Engineer: The target is a DSBA-like thioredoxin domain-containing protein from Streptomyces: MFAEFAVISLARPRPFREPECMPSGMGWRRWVRQALPRRTARTCCWYHGGDWHAVSAMALDVLNRAWAQGIAAEDMEEFAVAHAAAAGADRWQSEALATLFSVSDAIQPASESGYVNGQHRSQAMLEAGVRRTVVLWIVPAT

The starting antibody Fv, numbered sequentially along each chain, is: VH: QVQLQESGPGLVKPSQTLSLTCSFSGFDSDDPSVWVGWIRQPSGKGLEWLAHISLEGDAAYNPSLKSRLTISKDTSKNQVSLKITSVTAADTAVYFCARNTLSIHAIDSWGQGTLVTVSS VL: DIQMTQSTSSLSASVGDRVTITCRASQSVSGYLNWYQQKPGKAVKLLIYWASILHSGVPSRFSGSGSGTDYTLTISSLQQEDFATYFCQQDERGSATFGQGTKLEIK

Predicted complex (target, then binder):
């Protein structure tokens, strides 16, 4: 189920790709970025290539609209892409939004301390000072 | 800090429209995924969800009751209202205002409830 | 149209007992199931969301488990303040469906 989440409440990201622009760990620096965010796009990698504040705002709007319409989790990516198109989103924003609502690619917290997926996007959002985002919460089978 | 207070007529005659108002406080205006809605409980029976509305005005209704329900908001007064048309004795219940969030997909705050009796 | 069934309407137990309350969905809800406590004269209280996550301020003696269609609420050592009615609820894509409730009474 897709849910709204405070970015600072996600587990500390430990990205393993793009080591020159995404060093492992963001410990106490995540508090600095929430106060002193980097909002401008960079050219070092895809994760820094666009405006995560705009993507987060669209993601929250998609979440609310989809809830009102009863959109199933597996249809959320298509719903999000249609929303981005109607909102005039650029190519990067549409791609980023689609990844947030893909059942296979979404940000998935793994418990209190880790990730199933989405560490690099979580890192980029922390750096940009994004406060709220969307995660996919899958309840483990037991 | 979250507070929800129901206001209703107490007694309504059959075939009339039941109007309920929920006054709320303690919500941060920058929390866009908050929904306020209504749940009812007939005496000695279970809970039945009626409708909820986002602070942005998106609404959802119980499909079995949708034709009789209208939910609306007045954000300037921090109020959510519900109208139920053509009431019968089956509409006699305690009516709860409730806050739902898409952060946990659960009702994390409930009002105390207001009793509405439909009687001649 | 998912129906939630709590087959036990009333359950008697003593302080200190381990108590289990069950809830069954007519279709899989994939673990997106909530538990609520209702006491007379008090506001209804969220206990557990997403089958097993304890809501803030809820005592650790409460736990939830289950998957698919079958879910349980467990109280590991019943306290006097735990005598109440317990409802399961699922949040089905913009709608909410409740079980009938299980009343927990002093034996």
């Amino acid at each position: 189920m897709f849910a709204e989440f405070a970015v600072i409440s996600l587990a500390r990201p430990r990205p393993f790709r793009e080591p020159e622009c995404m060093p492992s760990g963001m410990g106490w620096r995540r508090w600095v970025r929430q106060a002193l965010p980097r909002r401008t796009a960079r050219t070092c990698c895809w994760y820094h290539g666009g405006d995560w504040h705009a993507v987060s705002a669209m993601a929250l709007d998609v979440l609310n609209r989809a809830w009102a319409q009863g959109i199933a989790a597996e249809d959320m990516e298509e719903f999000a892409v249609a929303h981005a198109a109607a909102a005039g989103a650029d190519r990067w924003q549409s791609e980023a939004l689609a990844t947030l609502f893909s059942v296979s690619d979404a940000i998935q917290p793994a418990s209190e301390s880790g990730y199933v997926n989405g560490q690099h996007r979580s890192q980029a959002m922390l750096e940009a000072g994004v406060r709220r985002t969307v995660v996919l919460w899958i309840v483990p089978a037991t | 800090q979250v507070q929800l207070q129901e206001s209703g007529p107490g007694l309504v005659k059959p075939s009339q429209t039941l109007s309920l108002t929920c006054s709320f406080s303690g919500f941060d205006s920058d929390d866009p995924s908050v929904w306020v809605g209504w749940i009812r409980q007939p005496s000695g029976k279970g809970l039945e969800w009626l409708a909820h509305i986002s602070l942005e005005g998106d609404a959802a209704y119980n499909p079995s009751l949708k034709s009789r329900l209208t939910i609306s908001k007045d954000t300037s007064k921090n109020q959510v209202s519900l109208k139920i048309t053509s009431v019968t004795a089956a509409d006699t219940a305690v009516y709860f205002c409730a806050r739902n969030t898409l952060s946990i997909h659960a009702i994390d705050s409930w009002g105390q409830g207001t009793l509405v009796t439909v009687s001649s | 149209d998912i129906q939630m069934t709590q087959s036990t309407s009333s359950l008697s137990a003593s302080v200190g007992d381990r108590v289990t309350i069950t809830c069954r969905a007519s279709q899989s809800v994939s673990g997106y199931l909530n538990w609520y406590q209702q006491k007379p004269g008090k506001a209804v209280k969220l206990l557990i969301y997403w089958a097993s996550i304890l809501h803030s301020g809820v005592p650790s003696r409460f736990s939830g488990s289950g998957s698919g269609t079958d879910y349980t609420l467990t109280i590991s050592s019943l306290q006097q303040e735990d005598f109440a009615t317990y409802f399961c609820q699922q949040d089905e894509r913009g709608s909410a469906t409740f079980g009938q409730g299980t009343k927990l009474e002093i034996k």

Analyst: The structures and outcomes discussed here are computed predictions, plausible but unverified by measurement.

Engineer: With H: and L: marking the binder's heavy and light chains, and target residues unprefixed, the first round is L:R93->I in CDR-L3. What happens?

Analyst: Predicted affinity falls, so the start remains the running best. The arginine lies against G70 and A72 in a target loop, while the isoleucine variant cannot be placed reliably. A long, flexible side chain with a polar tip may suit that loop better than a short, branched one.

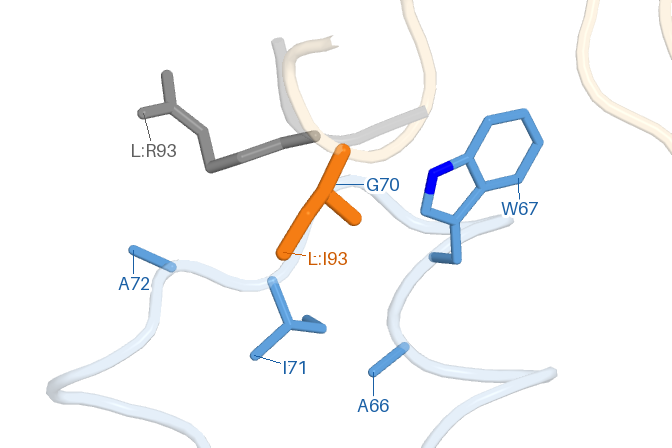
L:R93->I is shown near W67, G70 and A72, with the old side chain gray, the new one orange and target residues blue. Here and below, any dashes link polar atoms that lie close in one sampled model; the discussion ignores those that don't recur across predictions.

Engineer: What about L:W50->I/L:G94->N, in CDR-L2 and CDR-L3?

Analyst: The pair underperforms in silico and is dropped. L:W50 spreads over A3, W137 and V139, and L:G94 grazes W67. The variant's binding geometry is uncertain. Losing the broad aromatic surface could hurt, as could adding a side chain at the glycine, but the two effects are not separated.

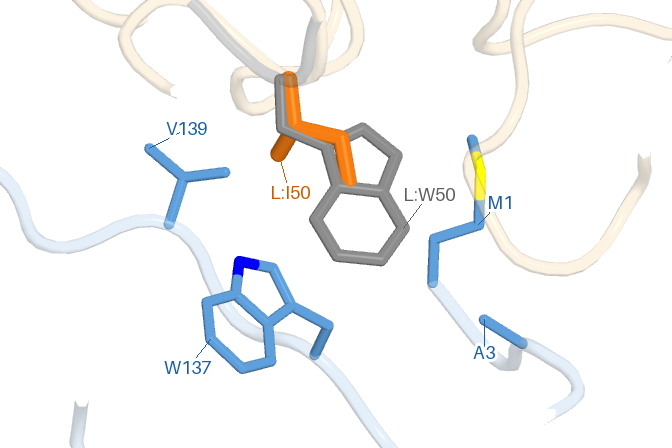
L:W50->I is shown near M1, A3, W137 and V139, with the variant laid onto the earlier design's pose.

Engineer: How does L:D91->N in CDR-L3 fare?

Analyst: Predicted affinity rises sharply, making this the running best. The aspartate rests against W67 on a target helix, whereas the asparagine forms a backbone hydrogen bond with it. Elsewhere, H:P32 gains contact with E4 and loses its backbone hydrogen bond to N64. The edit removes a charge while keeping nearly the same shape, so a neutral amide is probably easier to bury beside the tryptophan.

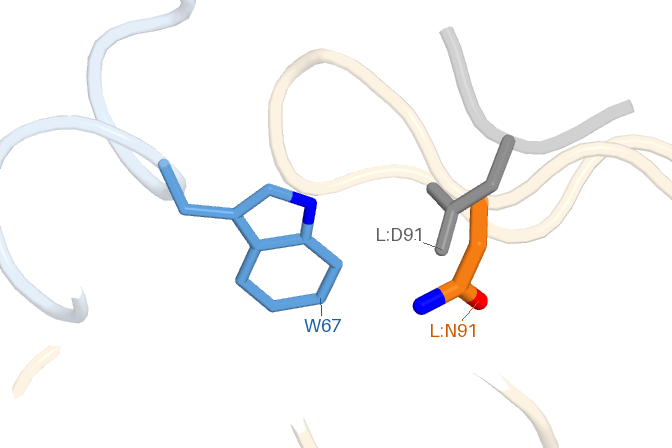
L:D91->N is shown beside target W67.

Engineer: Next comes L:S30->D/L:E92->L, in CDR-L1 and CDR-L3.

Analyst: The modelled interface improves, and both edits are carried forward. Position L:30 only brushes V139 with either residue, and L:92 stays against M1. Leucine is plausibly a better partner than glutamate for methionine's nonpolar side chain, though neither edit can take the credit alone.

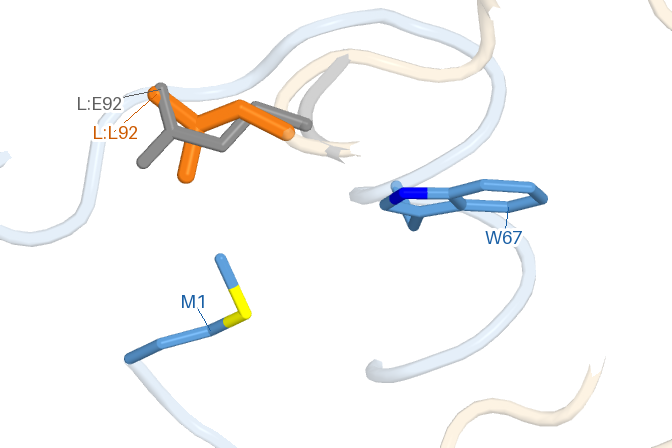
L:E92->L is shown with target M1 and W67.

Engineer: And H:W35->H/L:G94->F, in CDR-H1 and CDR-L3?

Analyst: That is predicted to weaken binding greatly, and neither edit stays. In the running best, H:W35 hydrogen-bonds to N64 and covers N64, W67 and A68, while L:G94 makes a backbone-to-backbone hydrogen bond with W67. No dependable arrangement emerges for the variant. Histidine would cover less of the helix, and phenylalanine might crowd the close backbone approach that glycine allows. Either could be responsible.

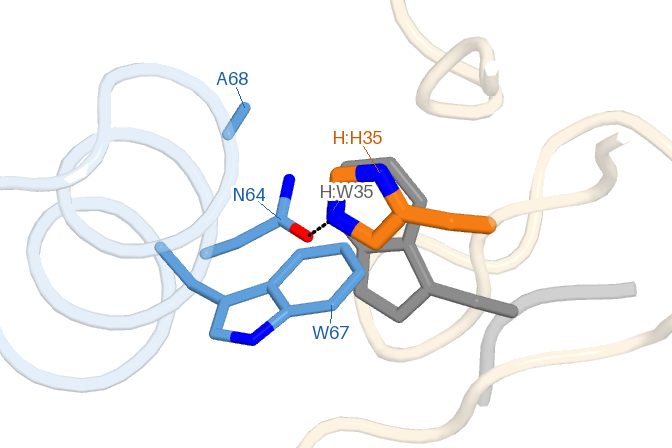
H:W35->H is shown with target N64, W67 and A68.

Engineer: What does L:S95->R do in CDR-L3?

Analyst: It outperforms the running best in silico and is kept. Neither serine nor arginine holds a lasting contact with the target. H:D58 in CDR-H2 now meets R65, so the effect may be indirect, but the local contacts do not explain it.

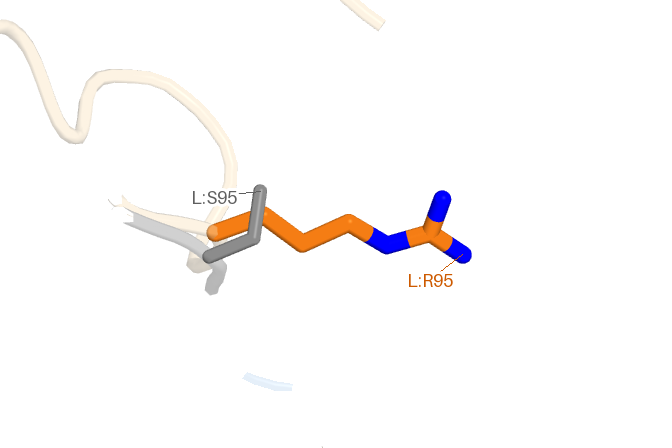
L:S95->R is shown with no target residue close enough to draw.

Engineer: In the same loop, what comes of L:L92->N/L:R93->S?

Analyst: The modelled interaction gets much weaker, so the pair is discarded. Beforehand, L:L92 touches M1 and L:R93 touches G70; afterwards, the binder's position is unclear. Both replacements are small and polar, and probably offer these sites too little surface. This agrees with the earlier loss on replacing L:R93, without showing how much L:L92 contributes.

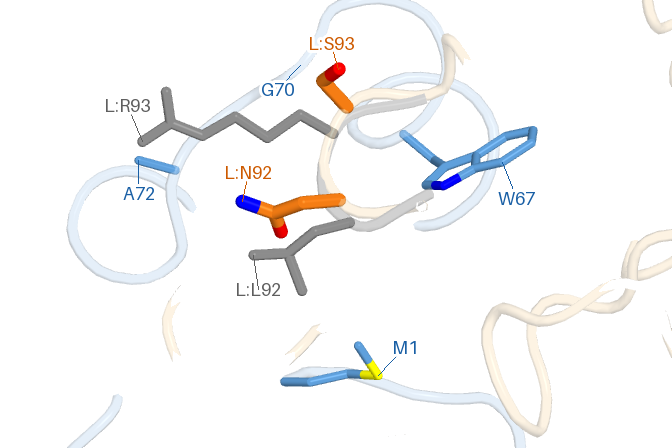
L:L92->N/L:R93->S is shown with target M1, W67, G70 and A72.

Engineer: How about H:E56->Q/H:S103->T, in CDR-H2 and CDR-H3?

Analyst: Predicted affinity is about unchanged, and the running best stands. H:S103 hydrogen-bonds to the backbone of E4 in a target strand, whereas threonine simply leans against that residue. Position H:56 has no persistent target contact either way, but nearby H:D58 gains a salt bridge with R65. The edits could both be neutral, or they could cancel.

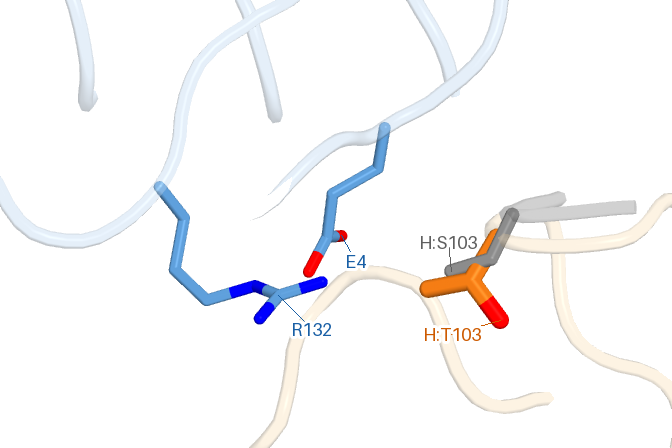
H:S103->T is shown with target E4 and R132.

Engineer: The next round is H:D31->N/H:S33->P, both in CDR-H1.

Analyst: The modelled interface deteriorates badly, and the edits are left behind. H:S33 hydrogen-bonds to E4 and N64, with a backbone hydrogen bond to E4 as well, tying the strand to the helix. Proline touches both residues but has neither a hydroxyl nor a backbone NH to donate. Position H:31 goes from skimming E4 and R132 to skimming only R132.

Elsewhere, H:L102 loses contact with N64 and H:D58 with R65, while H:S103 and L:W50 gain some packing. The missing hydrogen bonds are a likely cause, although this pair does not isolate them.

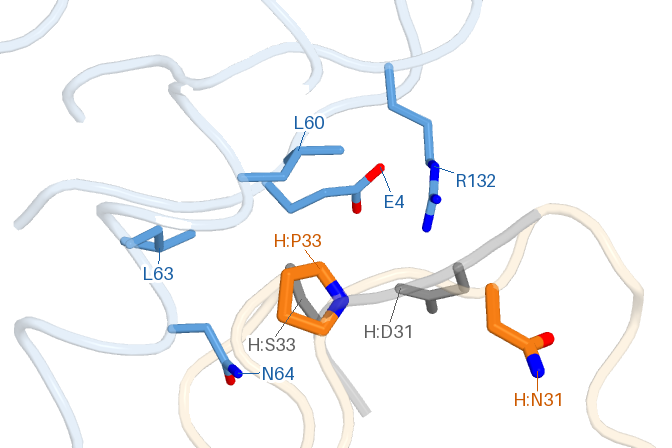
H:D31->N/H:S33->P is shown with target E4, L60, L63, N64 and R132.

Engineer: What does H:S103->T do on its own?

Analyst: Predicted affinity falls, so serine stays. The hydrogen bond to the E4 backbone disappears, and threonine makes only glancing contact with A3, E4, F5 and R132. Its extra methyl may keep the hydroxyl from lining up. This also suggests that H:E56->Q offset a cost when the two came together.

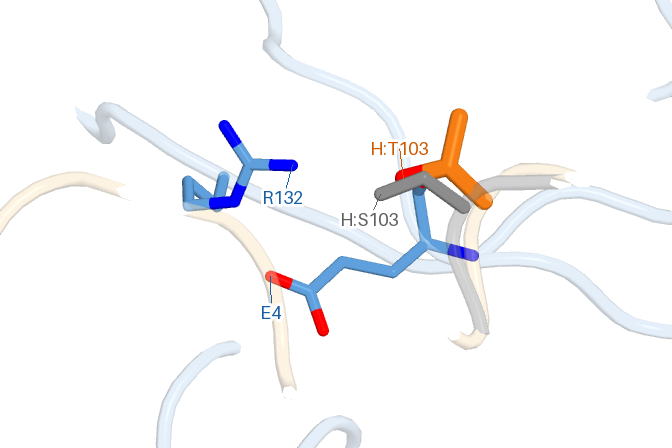
H:S103->T, as a single edit, is shown near target E4 and R132.

Engineer: And L:S52->I in CDR-L2?

Analyst: It underperforms in silico and is not kept. Serine just reaches T142, while isoleucine settles against V139. That nonpolar pairing looks reasonable, so the contacts leave the loss unexplained.

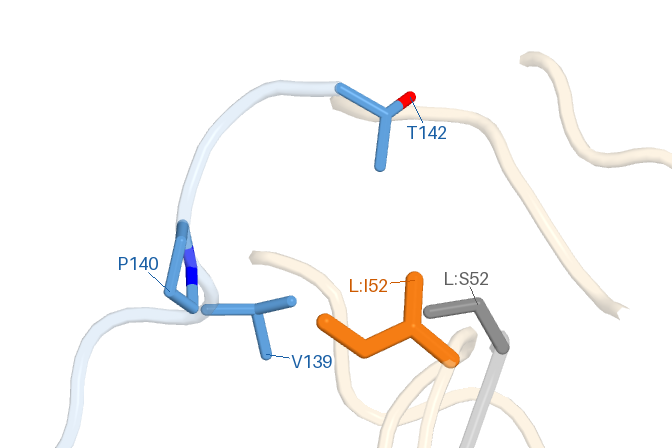
L:S52->I is shown with target V139, P140 and T142.

Engineer: Back in CDR-H3, how does H:S103->V compare?

Analyst: It is predicted to weaken binding, and the running best holds. Valine sits against E4 but has no hydroxyl to bond with its backbone. H:D30 gains a backbone hydrogen bond to R132 and H:H105 reaches A3, while packing is lost between H:D58 and R65 and between L:N91 and W67. Taken with threonine, this suggests that the site prefers a small, unbranched hydrogen-bonding side chain.

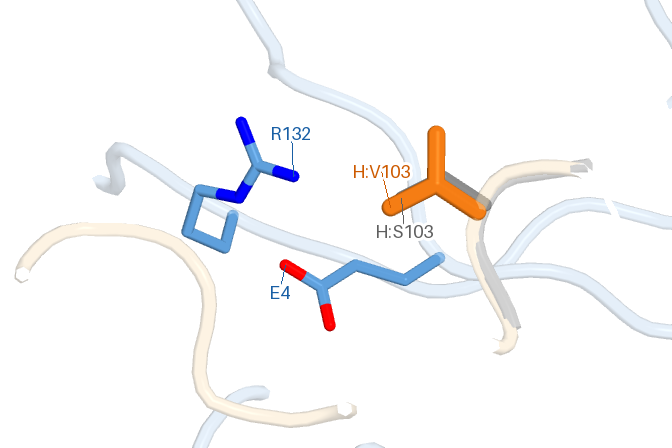
H:S103->V is shown with target E4 and R132.

Engineer: What is the result of H:D31->L in CDR-H1?

Analyst: The modelled interaction gets weaker, so the edit is dropped. Aspartate lies at the fringe of E4 and R132, and leucine keeps only a faint contact with R132. Removing a negative charge near E4 might be expected to help, but it is not sufficient here, and such marginal contacts give no clear reason.

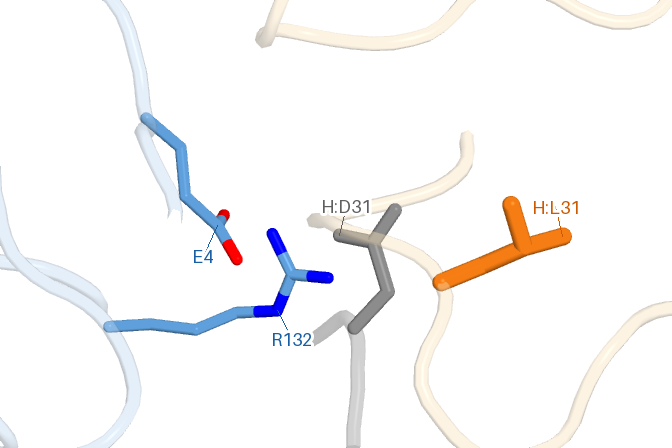
H:D31->L is shown with target E4 and R132.

Engineer: What about L:N91->H in CDR-L3?

Analyst: Predicted affinity falls steeply, and asparagine is retained. Histidine still touches W67, but the backbone hydrogen bond is gone. H:S33 also loses its backbone hydrogen bond to E4 and its bond to N64, although H:P32 bonds to N64 and L:W50 meets A3. The larger ring may shift how both chains sit. Considering aspartate too, the position seems to favor a compact, neutral amide.

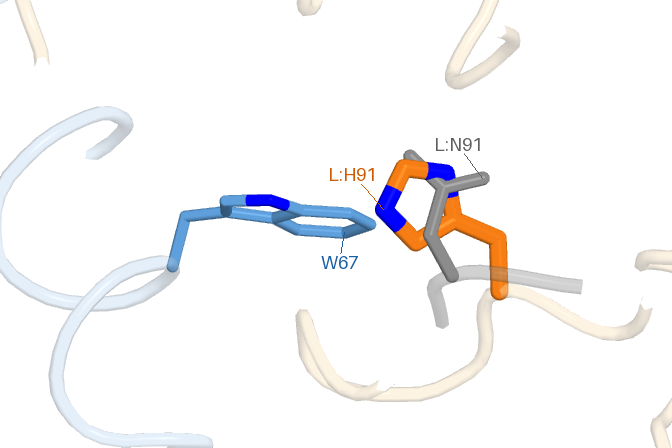
L:N91->H is shown beside target W67.

Engineer: How does H:S33->V in CDR-H1 turn out?

Analyst: The modelled interface deteriorates, leaving the running best as it is. Valine presses against E4 and L60 in place of serine's hydrogen bonds to E4 and N64. H:P32 again bonds to N64 and L:W50 reaches A3, while L:N91 loses its packing with W67. This single edit supports the idea that nonpolar contact cannot replace the serine's polar bridge.

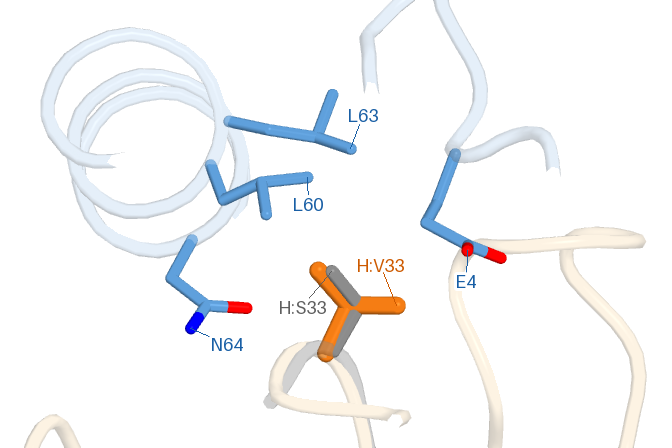
H:S33->V is shown with target E4, L60, L63 and N64.

Engineer: And H:D31->I/H:E56->Q, in CDR-H1 and CDR-H2?

Analyst: The pair is predicted to strengthen binding and becomes the running best. Little changes locally: H:I31 still only grazes E4 and R132, and H:Q56 has no stable target partner. Their neighbors gain, with H:D30 making a backbone hydrogen bond to R132 and H:D58 a salt bridge with R65. H:H105 shifts from M1 to A3, and L:N91 loses packing with W67 but keeps its hydrogen bond.

The salt bridge appears in both variants carrying H:Q56, and H:E56 lies near the like-charged D61 in the starting design, so removing that charge plausibly helps. What isoleucine itself contributes is unresolved.

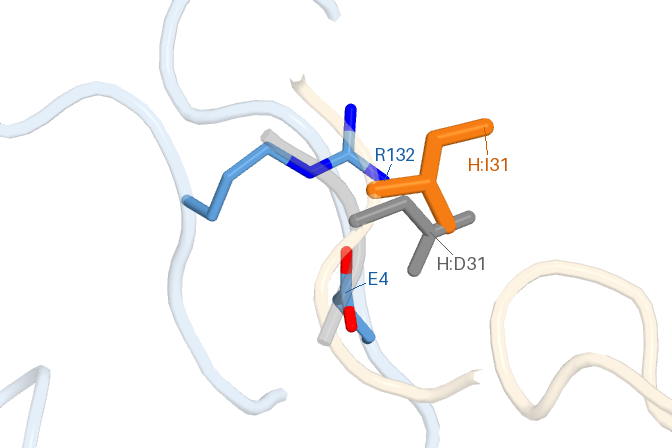
H:D31->I is shown with target E4 and R132.

Engineer: What happens with L:W50->L in CDR-L2?

Analyst: The modelled interaction gets far weaker, so tryptophan stays. It spans F5, W137 and V139, whereas leucine reaches W137 and V139 but misses F5. H:H105 also loses its contact with A3. This patch seems to need the breadth of the indole ring as well as a nonpolar surface, which fits the earlier pair containing isoleucine here.

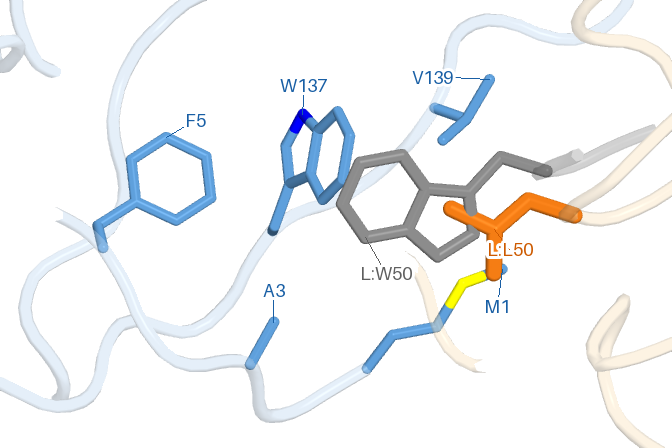
L:W50->L is shown with target M1, A3, F5, W137 and V139.

Engineer: Which design is best overall?

Analyst: It carries H:D31->I/H:E56->Q/L:S30->D/L:D91->N/L:E92->L/L:S95->R. It far outperforms the start in silico, and its interface is predicted with confidence. Its sequence is: VH: QVQLQESGPGLVKPSQTLSLTCSFSGFDSDIPSVWVGWIRQPSGKGLEWLAHISLQGDAAYNPSLKSRLTISKDTSKNQVSLKITSVTAADTAVYFCARNTLSIHAIDSWGQGTLVTVSS VL: DIQMTQSTSSLSASVGDRVTITCRASQSVDGYLNWYQQKPGKAVKLLIYWASILHSGVPSRFSGSGSGTDYTLTISSLQQEDFATYFCQQNLRGRATFGQGTKLEIK

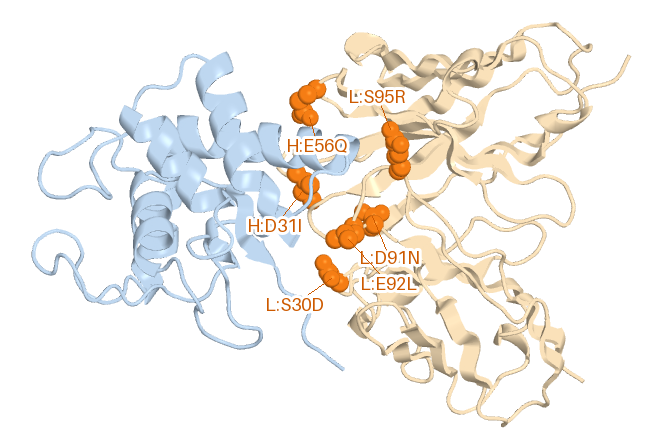
The whole final complex is shown with the target pale blue, the binder pale orange and side chains that differ from the start as orange spheres.

Engineer: So what does this target want from a binder?

Analyst: At the helix bearing N64 and W67, the predictions favor broad packing together with well-placed hydrogen bonds. H:W35 and H:L102 cover the helix, L:G94 bonds to the backbone of W67, and a neutral asparagine at L:91 gives the clearest gain from a single edit.

At the strand around E4, they favor small hydroxyl side chains at H:33 and H:103, alongside the backbone pairing of H:L102. The patch of F5, W137 and V139 calls for a large aromatic at L:50, with L:Y32 beside it, and the G70 loop suits arginine at L:93. Leucine at L:92 and glutamine at H:56 look favorable, though only from paired edits, and arginine at L:95 helps for reasons that remain unclear.

The predictions disfavor shrinking L:W50, putting aspartate or histidine at L:91, shortening L:R93, and replacing H:S33 or H:S103 with branched residues. Extra hydrophobic bulk at the rim is no dependable gain either, since L:S52->I and H:D31->L each lower predicted affinity.